Reading Side Chain Swaps in a Minibinder for an HNH Endonuclease

The target is an HNH endonuclease from Streptomyces, or possibly one domain of it. The site is a surface of helices and loops, with a little strand, that mixes charged and nonpolar side chains.

Target sequence: MNASDDDITALLRTGASNSAIVRKLRVDKHRVARLRQAAGLPAHKPHLPTLEEKWATKTKRVEGGHVRWTGSKGSSAGTPVLAYRGAVVTAASVAFRIRTGRAPVGYVLPECDYHHCVAPEHVEDEPGRQKAREQLRYLMGGTARPERCVHGHDQAVHGKFEEDGVSYCGRCAAERKAAARAREAAGV

The 67-residue starting minibinder: MESRLRRILRRIAEYPRDPYSSLLRRDPKEALREIGARAREAVNSPDFSRVVRRKANVILRIIAEAQ

Here is the predicted structure of the unmutated complex.
Amino acid sequence: MNASDDDITALLRTGASNSAIVRKLRVDKHRVARLRQAAGLPAHKPHLPTLEEKWATKTKRVEGGHVRWTGSKGSSAGTPVLAYRGAVVTAASVAFRIRTGRAPVGYVLPECDYHHCVAPEHVEDEPGRQKAREQLRYLMGGTARPERCVHGHDQAVHGKFEEDGVSYCGRCAAERKAAARAREAAGV
Amino acid sequence: MESRLRRILRRIAEYPRDPYSSLLRRDPKEALREIGARAREAVNSPDFSRVVRRKANVILRIIAEAQ
Repeated sequence: MNASDDDITALLRTGASNSAIVRKLRVDKHRVARLRQAAGLPAHKPHLPTLEEKWATKTKRVEGGHVRWTGSKGSSAGTPVLAYRGAVVTAASVAFRIRTGRAPVGYVLPECDYHHCVAPEHVEDEPGRQKAREQLRYLMGGTARPERCVHGHDQAVHGKFEEDGVSYCGRCAAERKAAARAREAAGV
Repeated sequence: MESRLRRILRRIAEYPRDPYSSLLRRDPKEALREIGARAREAVNSPDFSRVVRRKANVILRIIAEAQ
């Protein structure tokens, strides 16, 4: 292929790399480099994807509004993960940031029935899971939990919901664990 | 004995873990009325999380199909 200097320069002005032009037009690499310099164009800087752009390349939509992860998986549990700027993040945490525009509090997990779903609309951080569990309890005919436990602890601060909607006082649970540890130590 | 209304409630009380199985122990007519009302509230309120609104929409679809 006998591409002209104008053909090469036009591709250079589109932002193509030297190697891409060499492959496309089958021209000498030193000729492309001379033409880039002659045109006053800087060395090619590849587009670096954002975290969200990289995330999007590793997803497939699935029926039911779920999203399947097609990228890397970490740990023995197969958790969807993504390497970005020398760090590894979970794909679910990126999905949460896409939906909310903020960093999550605690782990981000799907609150749907699709294993390892990374759909932005299906993932929640710890406060979101607690809110969802309370609301599911209500939706399914449950009553609101008391404002205070039997020991007077404020359940807006200390209250937790299990995955099954059962409520408990986190402070009472922590105090029971501490007391059990103290009894075990004393019995040694 | 399982009734038509209990089958509808069972479809609403979803596997693999039914954290609200007490729903199936209630009077089915009253339970279905209450759950339907709460589901309609949920789909119309931004205070409910997206996951809960999605569940509420499934509930309403199941109820409508049973008509």

All structures and binding outcomes here are computed, and none has been checked by experiment. Each step makes one or more swaps in the binder and is compared with the parent sequence, the best design so far. The parent changes only when a step improves on it.

Step 1. Suppose we swap in I35N and A39L. Is that an upgrade for binding? Prediction: No, a large downgrade. In the binder's third helix, I35 rests against the target's M140, whereas polar N35 only grazes it. The bulkier L39 presses on the target's L139. The binder shifts, and its E41 loses a hydrogen bond to the target's Y138. Crowding or added polarity at this greasy patch may be responsible, but the two swaps cannot be separated.

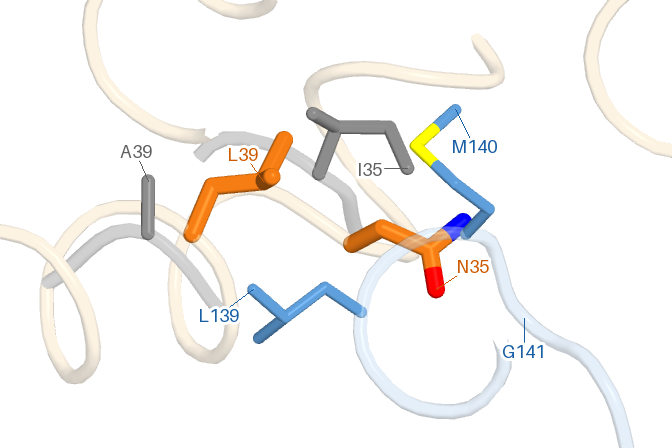
I35N and A39L near the target's L139, M140 and G141, with old side chains in gray, new ones in orange and target residues in blue. Only one of the repeated predictions is pictured each time, with dashes for its possible hydrogen bonds; a bond that most other predictions lack is treated as absent in the text.

Step 2. Could F48M cost the binder some of its grip? Prediction: No, the grip stays about as before. F48, in the loop before the binder's fourth helix, lies against the target's Q135 and Y138. Methionine keeps only Q135, which suggests that the contact between the two aromatic rings is dispensable.

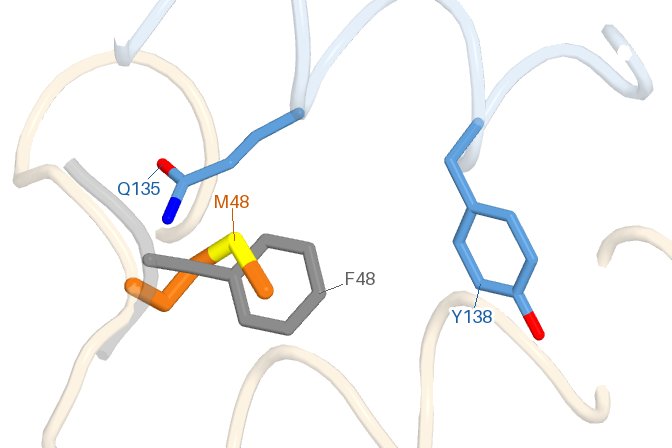
F48M beside the target's Q135 and Y138.

Step 3. With R50P, does the binder become less sticky toward the target? Prediction: No, it becomes stickier. At the start of the fourth helix, R50 forms a salt bridge with the target's E121 but also brings its positive charge close to the target's R99. Proline touches both without carrying a charge. Relief of repulsion may outweigh the lost bridge, and proline often suits a helix's first turn. R50P joins the parent sequence.

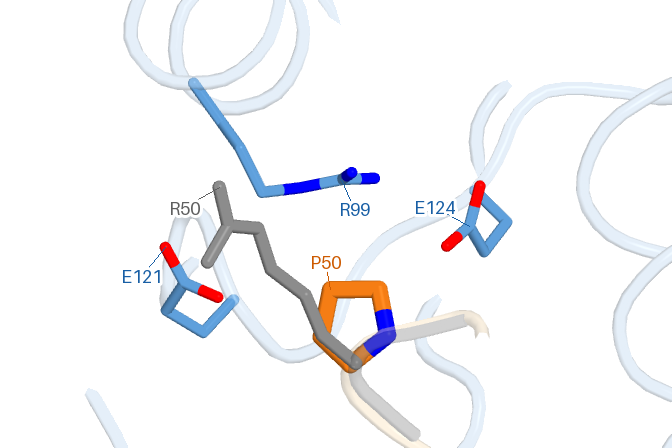
R50P near the target's R99, E121 and E124.

Step 4. Given P19G and D47H, would the binder hold on more firmly? Prediction: No, about as firmly as before. Both sit in binder loops. Glycine gives up most of proline's contact with the target's D164. H47 keeps the hydrogen bonds that D47 makes to the target's K131 and Q135, probably because they come from the binder's backbone, which the swap preserves.

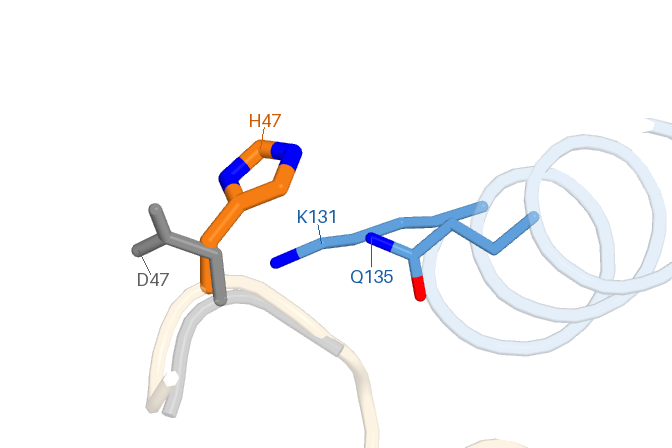
D47H beside the target's K131 and Q135.

Step 5. Which way does binding move with V52L? Prediction: Sharply downward. V52, on the fourth helix, nestles against the target's A132, Q135 and L136. Leucine loses A132, and hydrogen bonds vanish from the binder's D47 to the target's K131 and from the binder's R54 to the target's E121 backbone. Both side chains are nonpolar, so shape is the likely problem: the longer leucine seems not to fit this snug spot.

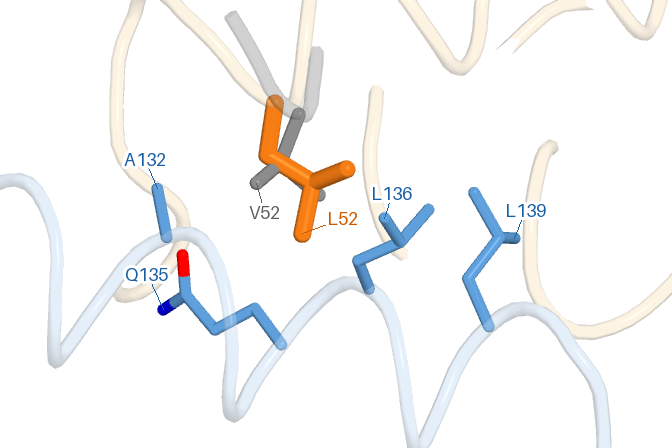
V52L among the target's A132, Q135, L136 and L139.

Step 6. Suppose we try P16V with V51A. Is that an upgrade? Prediction: Yes, an upgrade. At the end of the first helix, P16 has no lasting contact, while V16 reaches the target's L136 and M140. On the fourth helix, the smaller A51 eases away from the target's E111. The new nonpolar packing may pay for a few contacts lost elsewhere, though neither swap is tested alone. Both enter the parent sequence.

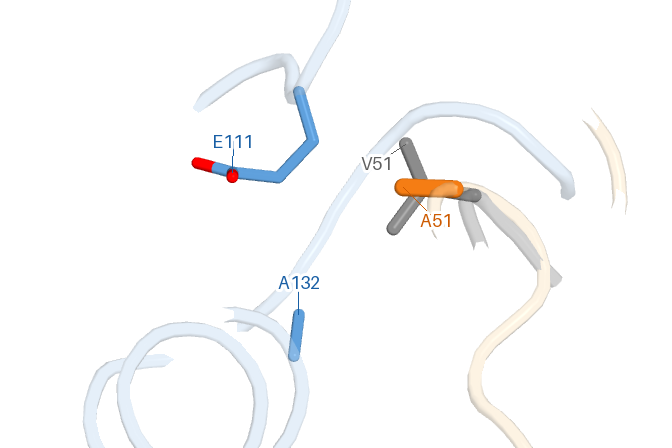
V51A near the target's E111 and A132.

Step 7. Could S49A weaken the binder's grip? Prediction: No, the grip is essentially unchanged. Just before the fourth helix, serine and alanine both sit against the target's A132 and hydrogen-bond through their backbone to the target's Q135. The serine hydroxyl appears unnecessary here.

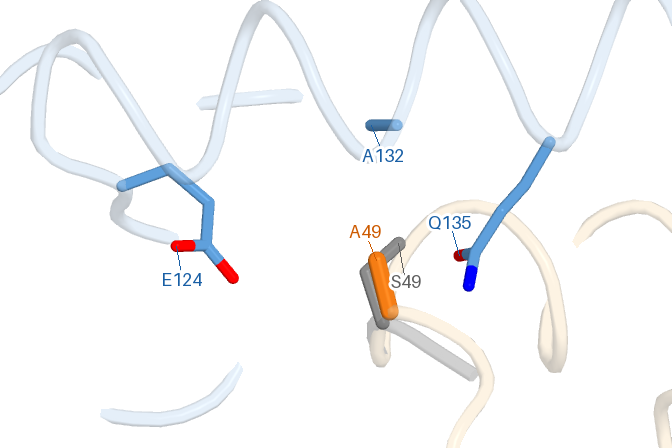
S49A near the target's E124, A132 and Q135.

Step 8. With R17L, L23E and P50K, does the binder become less sticky? Prediction: Yes, much less sticky. The loop residue R17 only brushes the target's D113 and D164, and leucine makes no lasting contact. In the second helix, L23 skims the target's M140, while E23 presses an acid against M140 and G141. K50 trades proline's contact with the target's R99 for a salt bridge to E121. A charge on the greasy patch and the loss of proline are both plausible causes.

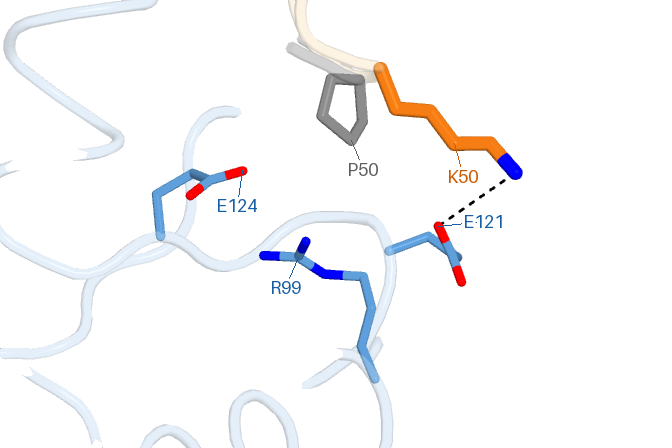
P50K near the target's R99, E121 and E124.

Step 9. Would I35V, P50R and A51N together make the binder hold more firmly? Prediction: No, far less firmly. V35 draws back from the target's M140, and N51 fills more space against the target's E111. R50 regains its salt bridge with the target's E121, along with the like charge beside R99. Undoing step 3 probably contributes, though the other swaps may share the cost.

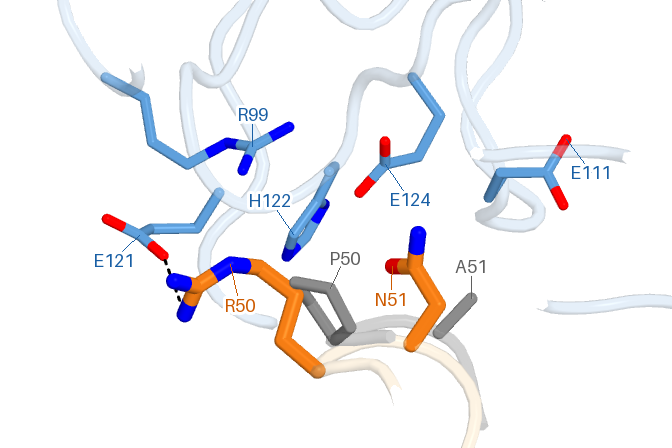
P50R and A51N near the target's R99, E111, E121, H122 and E124.

Step 10. In which direction does R38V take binding? Prediction: Downward. From the third helix, R38 lies along the target's Y138 and L139 and hydrogen-bonds to the Y138 backbone. Valine keeps the packing but has no side chain donor, and the binder's I12 also loses touch with the target's M140. Arginine's reach and polar tip seem to be what valine cannot replace.

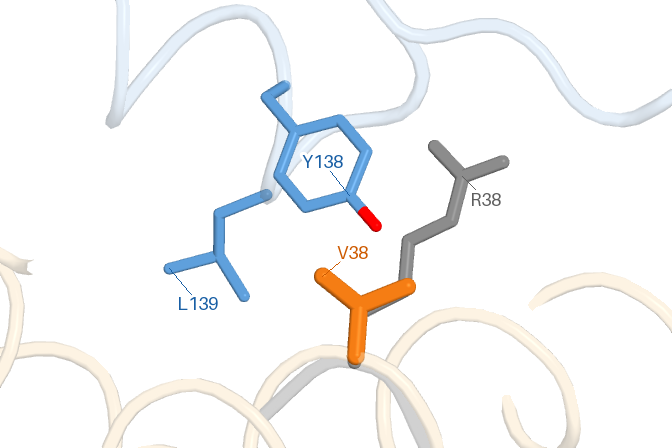
R38V beside the target's Y138 and L139, with the old binder laid onto the new pose.

Step 11. Suppose we bring in R17Y, P50H and R54T. Is that an upgrade? Prediction: No, a downgrade. Y17 loses arginine's glancing contacts, and H50 leaves the target's R99 to hydrogen-bond with its H122. On the fourth helix, R54 lies against that same histidine and bonds to the backbone of the target's E111 and E121, while the short T54 keeps none of this. Losing that anchor is a likely contributor, as is losing proline.

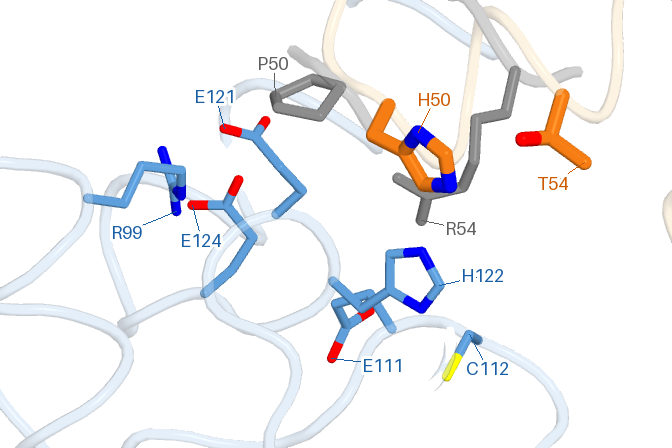
P50H and R54T near the target's R99, E111, C112, E121, H122 and E124.

Step 12. Could D18E, A39S and F48L cost the binder some grip? Prediction: Yes, the grip loosens. The loop residue D18 sits near a like charge, the target's D164, whereas E18 forms salt bridges with the target's R133 and R137. S39, like alanine, only skims the target's L139, and L48 keeps the target's Q135 but lets go of Y138. The binder shifts, losing hydrogen bonds from its E41 and its D47 backbone. The new bridges apparently do not compensate.

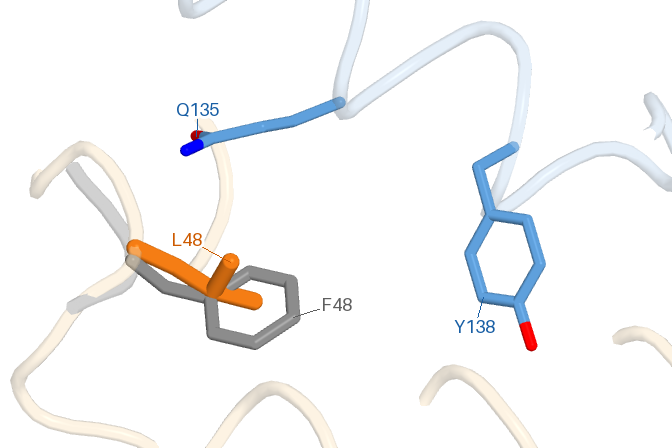
F48L beside the target's Q135 and Y138.

Step 13. With I35V alone, does the binder become less sticky? Prediction: No, about equally sticky. Valine is one carbon smaller and only grazes the target's L139 and M140, so isoleucine's closer packing on M140 seems optional. This points to the swaps at 50 and 51, or the combination, as the trouble in step 9.

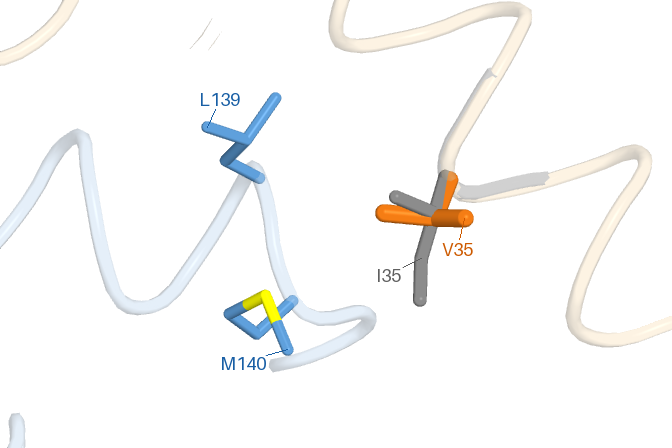
I35V near the target's L139 and M140.

Step 14. Given I35S, R53Q and R54D, would the binder hold on more firmly? Prediction: No, less firmly. S35 loses the target's M140, and Q53, on the fourth helix, drops a faint contact with the target's E121. D54 cannot donate arginine's hydrogen bonds to the target's E111 and E121 backbone, and it puts negative charge in an acidic neighborhood. This echoes step 11, although R54 is again not changed alone.

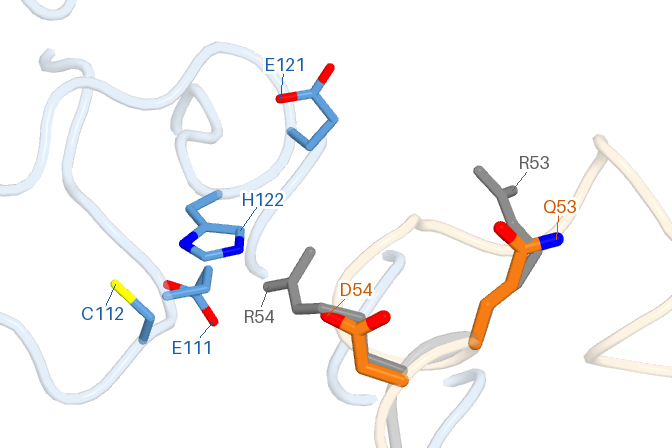
R54D and R53Q near the target's E111, C112, E121 and H122.

Step 15. Which way does P19N move binding? Prediction: Neither way to any clear degree. In this parent sequence, neither proline nor asparagine at this loop position keeps contact with the target. The binder's neighboring Y20 picks up the target's M140 and D164, without evident benefit.

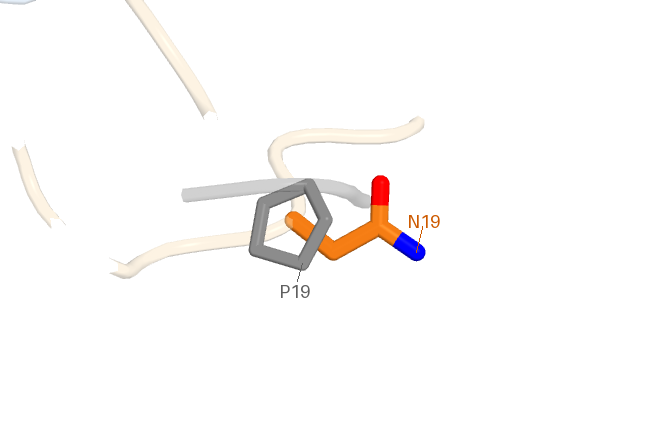
P19N, with no target residue close enough to be drawn.

Step 16. Suppose we swap in Y15A, D18G and F48A. Is that an upgrade? Prediction: Yes, an upgrade. Position 15, on the first helix, has no lasting target contact before or after. G18 removes the acid near the target's D164, and A48 leaves the target's Y138 and only brushes Q135. Meanwhile the binder's P19 settles on the target's M140, and its D47 gains a salt bridge to the target's K131. Less repulsion and bulk may let the loops seat better, but no single swap can take the credit. All three are kept.

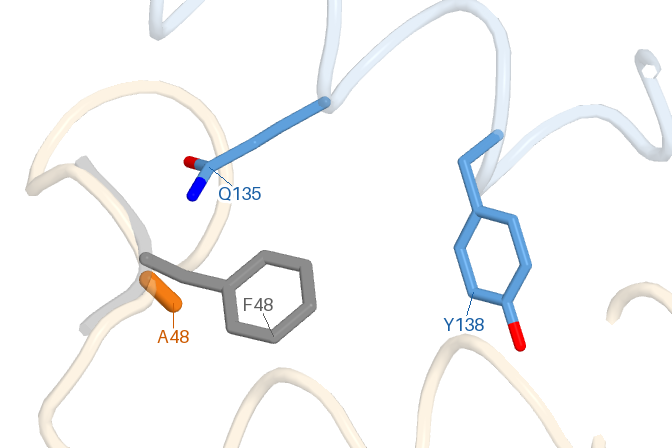
F48A near the target's Q135 and Y138.

The best design overall carries Y15A, P16V, D18G, F48A, R50P and V51A. Its interface is modelled with confidence, and it is predicted to bind far better than the start.

Final sequence: MESRLRRILRRIAEAVRGPYSSLLRRDPKEALREIGARAREAVNSPDASPAVRRKANVILRIIAEAQ

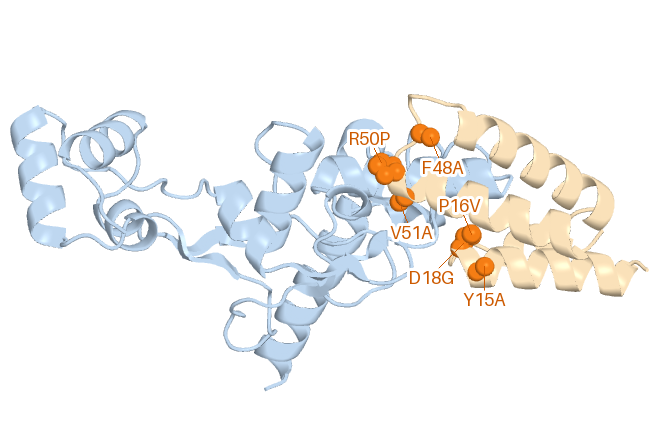
The whole final complex, with the target in pale blue, the binder in pale orange and side chains that differ from the start as orange spheres.

What does this target want from a binder? The predictions favor nonpolar cover for the target's L139 and M140, supplied by the binder's I12, P19, I35, A56 and I59, with valine also tolerated at 35. They favor a compact valine at binder position 52, against the target's A132 and Q135, and proline at 50, beside the target's R99.

Around that core, they favor long hydrogen bond donors that reach the target's backbone: R38 for Y138 and G142 and, less certainly, R54 for E111 and E121. The binder's E41 bonds to the target's Y138, and its backbone at 47 and 49 holds the target's K131 and Q135 while tolerating some side chain changes. Small residues at binder positions 18, 48 and 51 and valine at 16 appear in improved designs, but only alongside other swaps, and V16 keeps no lasting contact in the final model.

The predictions argue against lengthening the binder's V52 to leucine, shortening R38 to valine or putting a positive charge at 50. More tentatively, they discourage replacing R54 or pushing polar groups onto the target's L139 and M140. They also caution against adding a salt bridge without checking its surroundings, since several designs gain one and are still expected to bind less well.